# Tuning a nanobody against a phage DUF3081 protein

The target is a DUF3081 domain-containing protein from an unclassified member of the Caudoviricetes, the tailed phages. The sequence used may be just one domain of it.

Target sequence: MREQLLKLLNRFIYGTEELHTTGEGDSEIWTIISTHREKTLVTVEFQKHRIYLYNHLGDKYYFDHPETEAELGNLVTFIITTKR

Starting binder, a 120-residue nanobody: QVQLQESGGGLVQAGGSLRLSCAASGSSIVVINTGWYRQAPGKQRELLASIQALGFTDYADSVKDRFTISRDNAKNTVYLQINSLKPEDTAVYYCNSLIARRGSGPRYYWGQGTQVTVSS

Backbone model:
Amino acid sequence: MREQLLKLLNRFIYGTEELHTTGEGDSEIWTIISTHREKTLVTVEFQKHRIYLYNHLGDKYYFDHPETEAELGNLVTFIITTKR
Amino acid sequence: QVQLQESGGGLVQAGGSLRLSCAASGSSIVVINTGWYRQAPGKQRELLASIQALGFTDYADSVKDRFTISRDNAKNTVYLQINSLKPEDTAVYYCNSLIARRGSGPRYYWGQGTQVTVSS
């Protein structure tokens, strides 16, 4: 599911934004940044039992690892909505 | 706390129209998707239309030519425009939204319902 999530997210990364990945497995972190605003828009932290998401204000949200295409779509939708 | 509230129901003549609203309220929420349902007396609740925050919509075949779902993300509100109403559209209309809240995971919330009554 993680590779599919990355593929879907990349469809919504605009030319003034970048998606960076660091770490692996249960310590992998993704960041979406705005290059023209010079700030982080979303941080996605992958943990063993769930995914944590942080918006640009530092508000923390929790998601289960997606097990269906619908759950994956909901996660993508949240990330793209929150990065705005 | 997170709440969903429907509004815009009422009594309307056959052939008429109504716009139903589903407003989400709560601190630091993100509405991910919303579905509109209806339930007539003695019948099961049926899905009519859904919309995701990114704009994808889906409709039940029975209503897709008459109903339109839309959203205003700034107001956390989803609308259902119901046109060419028939007596068989008489029901309680409900919205159901998947909402993520700060400090929590996403959960489904139901509104309390709004009555639509179509007279001939």
């Amino acid at each position: 599911m993680r590779e599919q999530l990355l593929k879907l997210l990349n469809r919504f990364i605009y030319g003034t934004e970048e998606l960076h990945t660091t770490g692996e497995g249960d310590s992998e972190i993704w960041t979406i940044i705005s290059t023209h605003r010079e700030k982080t828009l979303v941080t996605v932290e992958f943990q063993k039992h769930r995914i944590y998401l942080y918006n640009h204000l530092g508000d923390k949200y929790y998601f289960d690892h997606p097990e269906t295409e619908a759950e994956l779509g909901n996660l993508v939708t949240f990330i793209i909505t929150t990065k705005r | 706390q997170v709440q969903l509230q429907e509004s815009g129901g009422g009594l309307v003549q056959a052939g008429g129209s109504l716009r139903l609203s589903c407003a989400a309220s709560g601190s630091s929420i993100v509405v991910i998707n919303t579905g509109w349902y209806r339930q007539a007396p003695g019948k099961q609740r049926e899905l009519l239309a859904s919309i995701q925050a990114l704009g994808f919509t889906d409709y039940a075949d029975s209503v897709k030519d008459r109903f339109t779902i839309s959203r205003d993300n700034a107001k956390n509100t989803v609308y259902l425009q119901i046109n060419s109403l028939k007596p068989e559209d008489t029901a309680v209309y409900y919205c159901n939204s998947l909402i993520a809240r700060r400090g929590s995971g996403p959960r489904y919330y139901w509104g309390q319902g709004t009555q639509v009554t179509v007279s001939s």

The site on the target combines a strand (D59 to F63), helical residues (F12, N74, T77, F78, I80, T81, T82) and loop residues (R50, D64, R84). Numbering runs sequentially along each chain, without an antibody scheme.

Every structure and binding verdict here comes from computation, and none from measurement. Each mutant carries one swap and is compared with the current lead, which at first is the starting nanobody.

## G103I

Compared with the current lead, does the G103I mutant bind the target better?

Prediction: no, binding declines sharply. The binder's G103, in CDR3, makes a backbone-to-backbone hydrogen bond with the target's K60. With isoleucine, the complex cannot be modelled reliably. Glycine allows backbone angles that branched residues resist, and the loop may need that freedom to meet the strand.

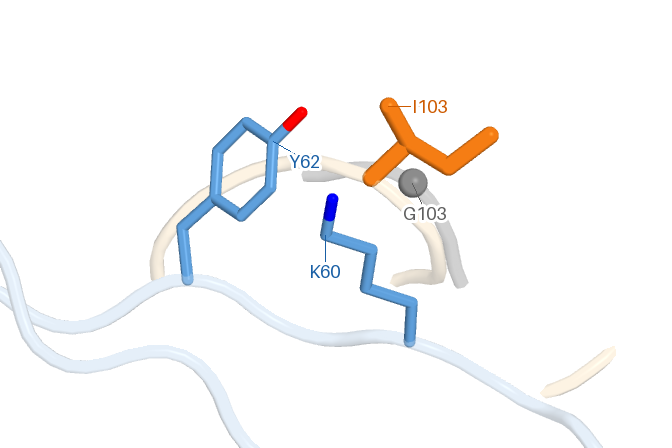
G103I beside target K60 and Y62, with the old side chain gray, the new one orange and target residues blue. Throughout, dashed lines are the polar contacts of just the one model drawn; the text goes by what most predictions agree on, which may be fewer bonds.

## L98V

How does L98V look for binding?

Prediction: poor, with a steep deterioration. Leucine at this CDR3 position rests against the target's N74, while the valine mutant finds no dependable placement. Both are hydrophobic, so the shorter reach or different branching of valine is the likely problem.

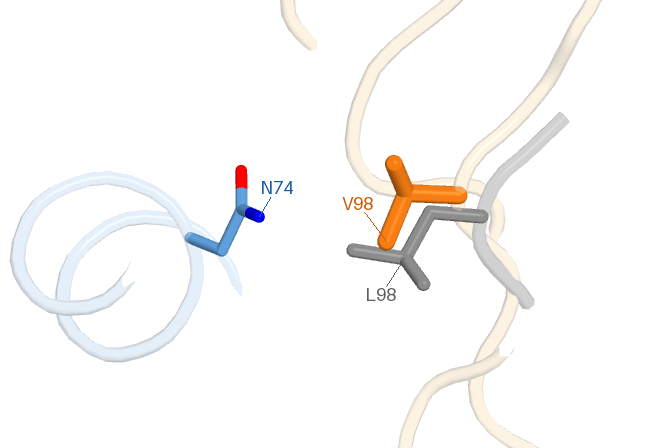
L98V with target N74.

## A100W

Weaker or stronger: the binder with A100W?

Prediction: much weaker. The methyl group of A100, in CDR3, nestles against the target's Y61 and F78. Tryptophan leaves the binding arrangement uncertain, probably because its double ring cannot fit there.

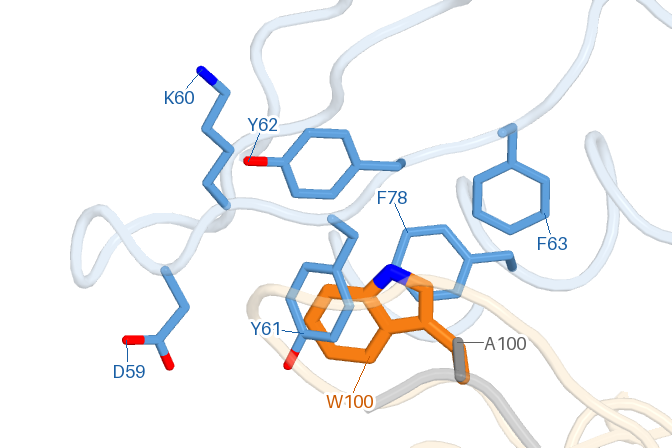
A100W laid onto the earlier design's pose, with target D59 to F63 and F78.

## I32H

With I32H, would the binder hold the target more firmly?

Prediction: no, far less firmly. I32, in CDR1, bridges the target's strand and helix, touching F63, N74, T77 and F78. Histidine gives no trustworthy complex. A flat, polar ring seems a poor substitute for a branched hydrocarbon beside these phenylalanines.

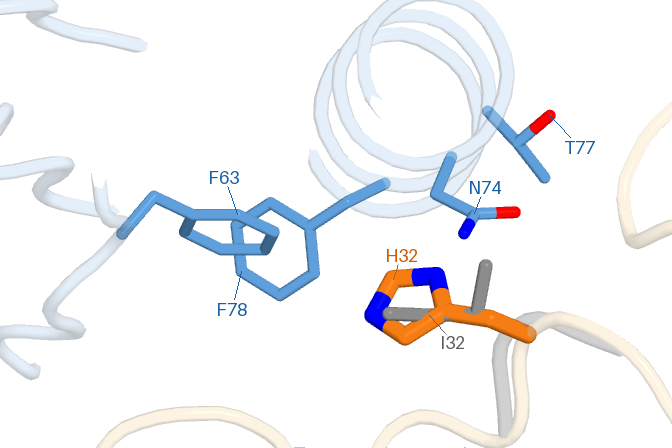
I32H laid onto the earlier design's pose, with target F63, N74, T77 and F78.

## A100Y

Does A100Y improve on the current lead's binding?

Prediction: no, binding falls a long way. Alanine's fit against the target's Y61 and F78 gives way to an unreliable model. Aromatic neighbours might invite ring stacking, but there appears to be no room for another ring.

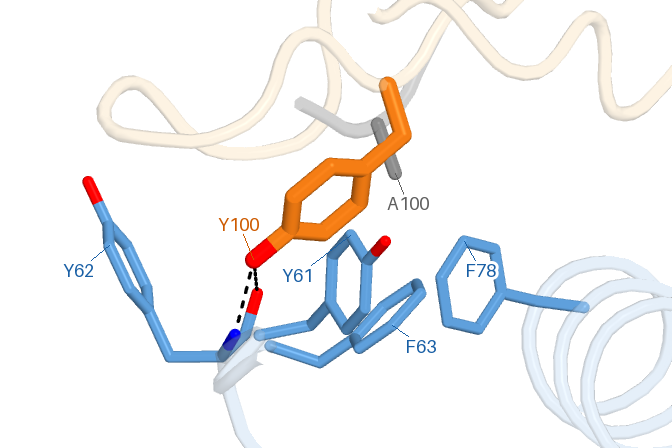
A100Y with target Y61, Y62, F63 and F78.

## P106A

What is the outlook for binding with P106A?

Prediction: poor, as binding worsens greatly. P106, in CDR3, lies against the target's F63, and the alanine mutant has no convincing docked position. Proline both complements aromatic rings and stiffens a loop, so either loss could be responsible.

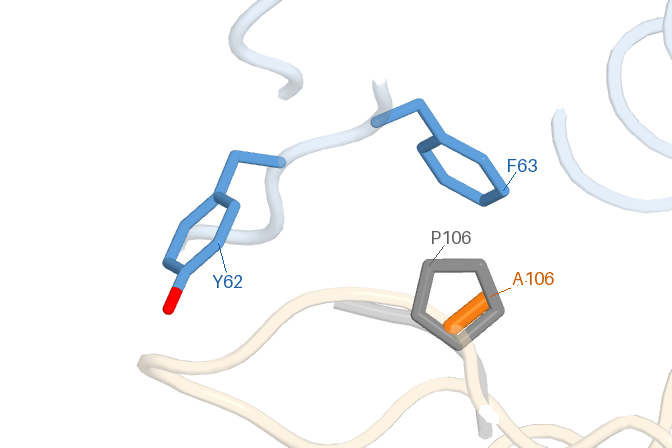
P106A with target Y62 and F63.

## R102Q

Is the binder weaker or stronger with R102Q?

Prediction: neither. R102, in CDR3, touches the target's D59 and Y61 and forms a salt bridge with D59. Glutamine keeps the packing without the charge, and the binder's S28 gains a hydrogen bond to D59. The salt bridge seems dispensable or easily compensated. The current lead stays.

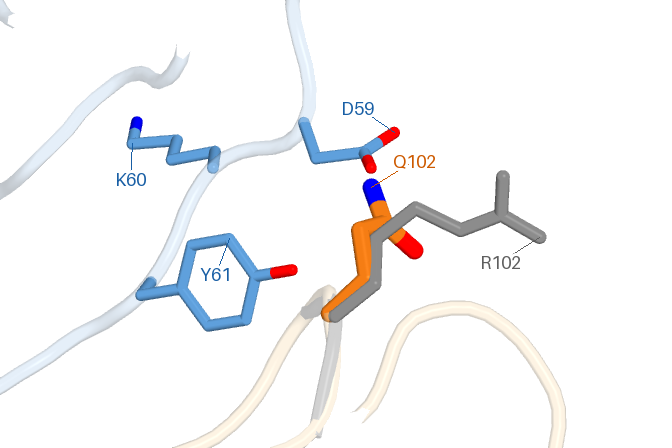
R102Q with target D59, K60 and Y61.

## I32E

Would I32E give a firmer hold on the target?

Prediction: no, a much looser one. Isoleucine's contacts with the target's F63, N74, T77 and F78 are replaced by no credible arrangement. Burying a carboxylate without a positive partner is costly, which plausibly adds to the loss of hydrophobic fit.

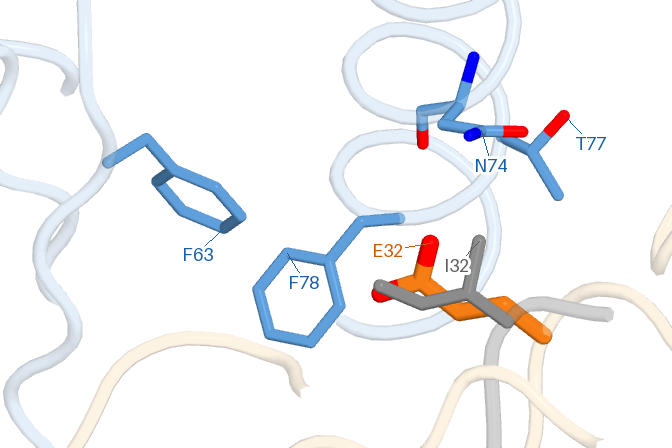
I32E with target F63, N74, T77 and F78.

## Y108W

Set against the current lead, does Y108W bind better?

Prediction: no, binding declines. Y108, in CDR3, only grazes the target's N74, and tryptophan makes no consistent contact at all. The binder's R102 also loses its packing against target Y61, suggesting that the larger ring disturbs the loop.

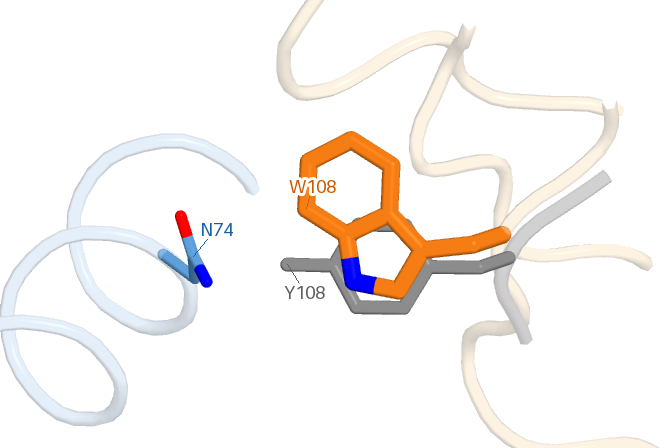
Y108W with target N74.

## Q52N

How does binding look with Q52N?

Prediction: promising, as binding improves. Q52, in CDR2, merely brushes the target's N74 and T77. Asparagine, one carbon shorter, settles against T77, and this closer fit apparently outweighs the loss of the hydrogen bond from binder N33 to target N74. This mutant becomes the current lead.

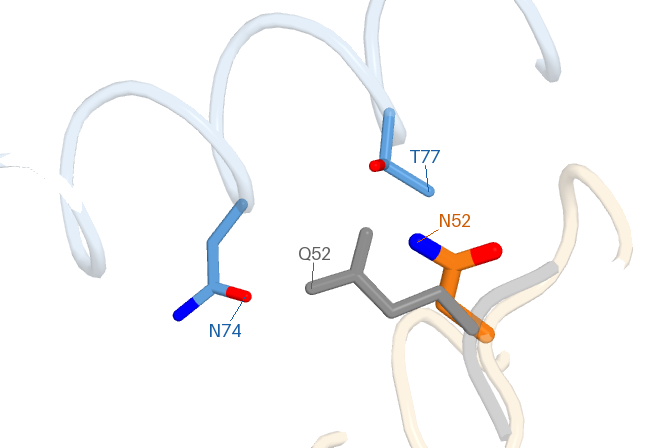
Q52N with target N74 and T77.

## R102A

Weaker or stronger: the current lead with R102A?

Prediction: stronger. The salt bridge to the target's D59 disappears, yet alanine still touches D59 and Y61, and binder N33 regains its hydrogen bond to target N74. Since glutamine changed little in the earlier background, removing charge is probably not the whole explanation; a short side chain may let the loop seat better. The current lead now carries Q52N and R102A.

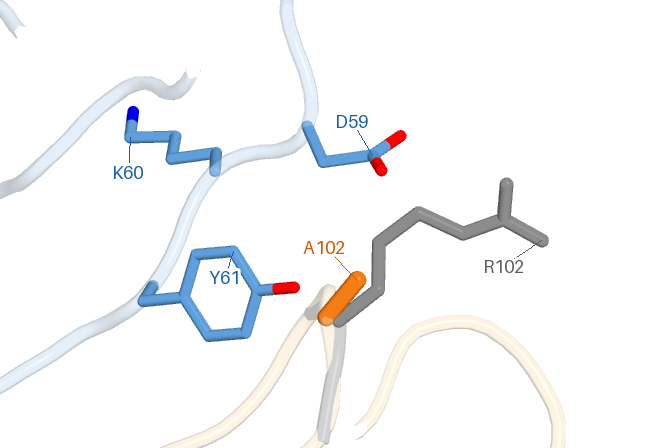
R102A with target D59, K60 and Y61.

## L54Y

Given L54Y, would the binder grip more firmly?

Prediction: no, far less firmly. L54, in CDR2, fits against the target's F12, T77 and I80. Tyrosine keeps F12 and I80 but loses T77, as does the binder's N52. The ring may push CDR2 away from the helix.

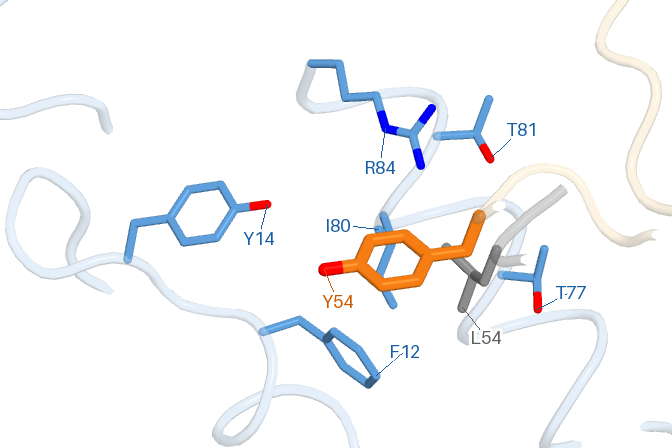
L54Y with target F12, Y14, T77, I80, T81 and R84.

## L98A

Is binding better with L98A than with the current lead?

Prediction: no, it drops heavily. Alanine scarcely reaches the target's N74, where leucine sat snugly. Binder F56 gains contact with target F12, and binder Y108 hydrogen-bonds to N74, but these do not compensate. As with valine, shortening this CDR3 side chain probably leaves a gap.

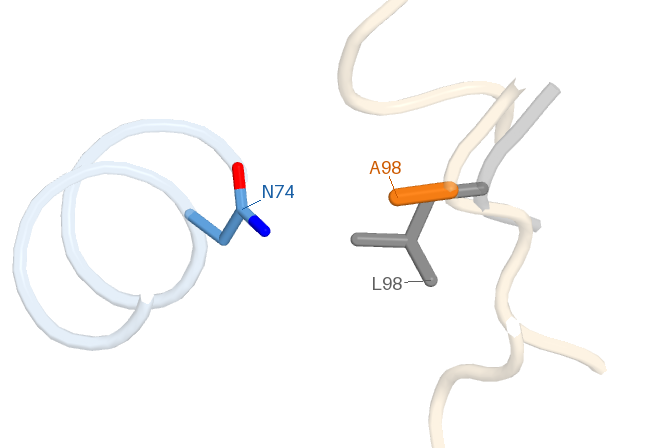
L98A with target N74.

## A100D

What are the binding prospects for A100D?

Prediction: poor, with a large decline. Aspartate brings charge to where alanine meets the target's Y61 and F78, and no reliable complex emerges. Together with the aromatic swaps, this suggests a space both tight and nonpolar.

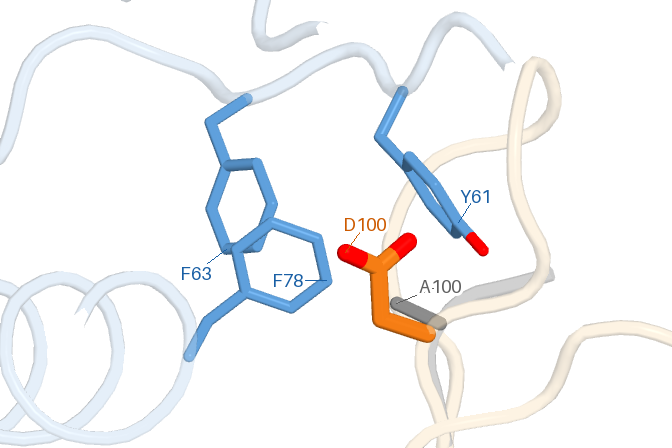
A100D laid onto the earlier design's pose, with target Y61, F63 and F78.

## L54F

Does L54F make the binder weaker or stronger?

Prediction: far weaker. Phenylalanine retains leucine's contacts with the target's T77 and I80 but loses F12, and binder N52 again parts from T77. Tyrosine's hydroxyl is therefore unlikely to explain the earlier decline. Neither ring seems to match leucine's shape.

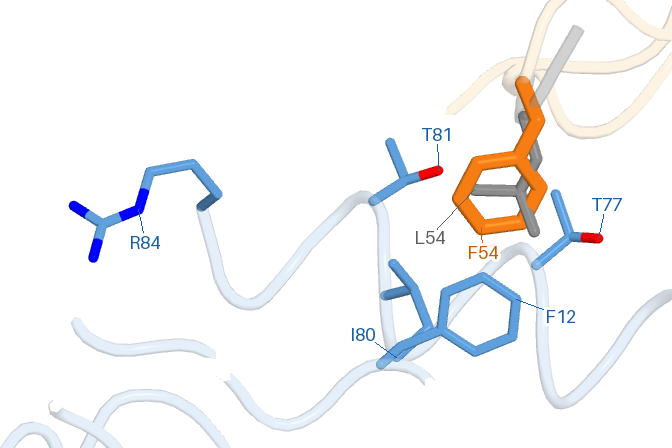
L54F with target F12, T77, I80, T81 and R84.

## I32Y

Would the I32Y mutant hold on more tightly?

Prediction: no, much less tightly. Tyrosine yields no dependable model where isoleucine met the target's F63, N74, T77 and F78. Every replacement tried here changes shape and adds polarity, so the position appears to need a compact hydrophobic group.

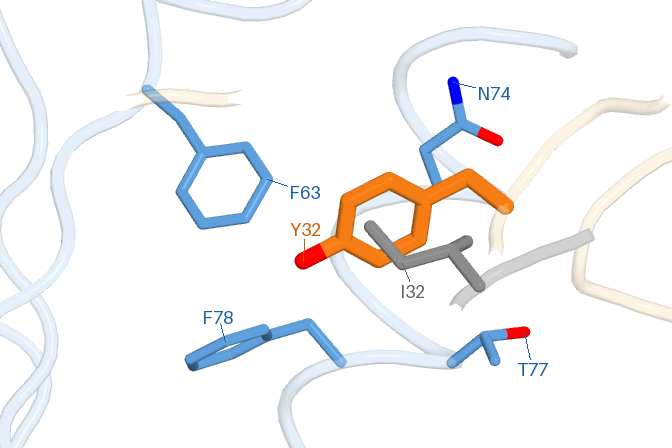
I32Y with target F63, N74, T77 and F78.

## G105K

Does G105K bind better than the current lead?

Prediction: no, binding is on a par. G105, in CDR3, hardly contacts the target's Y62. Lysine lies along Y62 and forms a salt bridge with target D64, but it also nears the positive target R50, and binder S104 loses its backbone hydrogen bond to Y62. Gains and costs seem to cancel, and glycine stays.

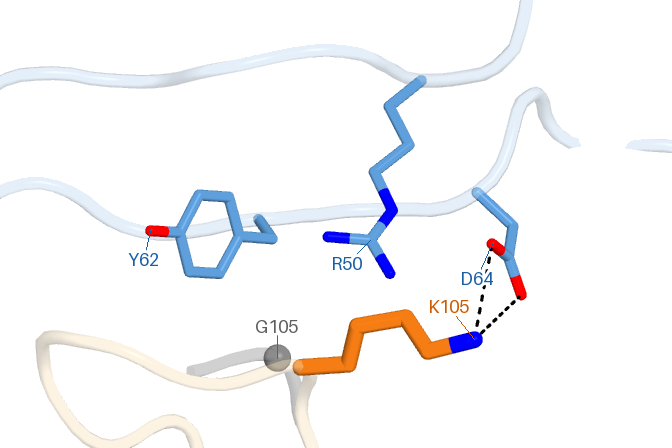
G105K with target R50, Y62 and D64.

## G105Y

How does G105Y look for binding?

Prediction: promising, with binding improved. Where glycine only skimmed the target's Y62, tyrosine covers Y62, F63 and D64 and hydrogen-bonds to R50. A broad, uncharged ring with a polar tip seems well suited to this mix of aromatic and charged residues. G105Y joins Q52N and R102A in the current lead.

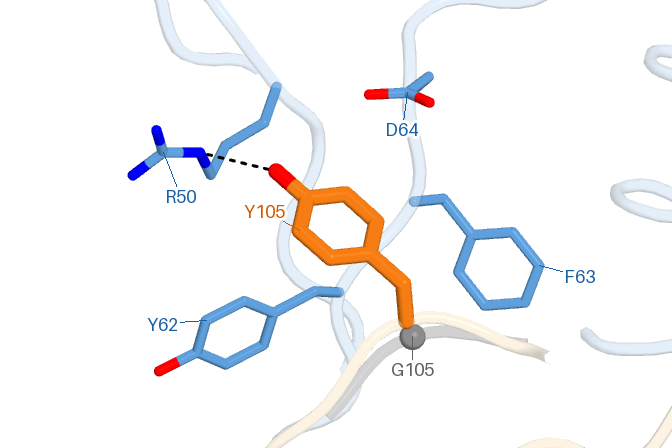
G105Y with target R50, Y62, F63 and D64.

## Y105H

Weaker or stronger: the binder with Y105H?

Prediction: weaker. Histidine still touches the target's Y62 and F63, but it hydrogen-bonds to D64 in place of R50. The smaller ring probably covers less surface and falls short of R50, so tyrosine stays.

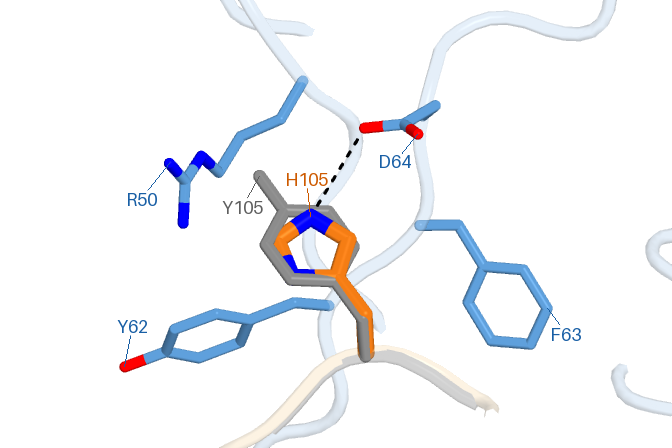
Y105H with target R50, Y62, F63 and D64.

## The resulting design

The best design carries Q52N, R102A and G105Y. It is predicted to bind far better than the starting nanobody, with a confidently modelled interface.

Final sequence: QVQLQESGGGLVQAGGSLRLSCAASGSSIVVINTGWYRQAPGKQRELLASINALGFTDYADSVKDRFTISRDNAKNTVYLQINSLKPEDTAVYYCNSLIARAGSYPRYYWGQGTQVTVSS

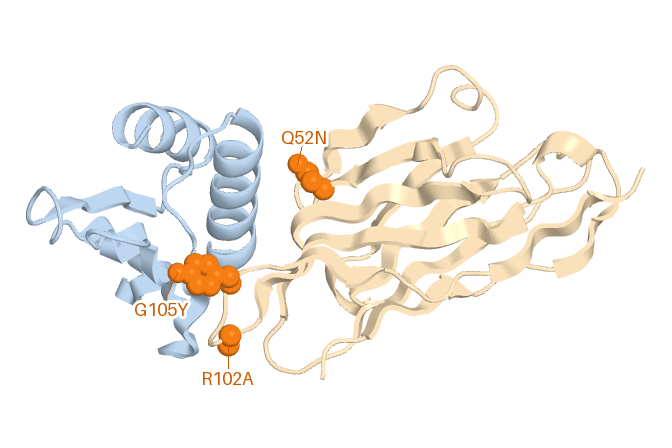
The whole final complex, with the target pale blue, the binder pale orange and side chains that differ from the start as orange spheres.

## What does this target want from a binder?

The predictions favor closely fitted nonpolar side chains at the centre of the site: binder I32 between target F63 and F78, A100 against Y61 and F78, L54 against F12, T77 and I80, and L98 against N74. They disfavor rings or negative charge at 32 and 100, rings at 54, and shorter side chains at 98.

Along the target's strand, they favor keeping binder G103 and P106. G103 and S104 pair with the backbone of target K60 and Y62, while P106 meets F63. Enlarging binder Y108 to tryptophan is disfavored, despite its marginal contact.

The predicted gains come from asparagine at binder position 52 beside target T77, alanine at 102 beside D59 and Y61, and tyrosine at 105 across Y62 to D64, reaching R50. Salt bridges to D59 or D64 bring no net advantage in these models, which favor good shape and uncharged hydrogen bonding.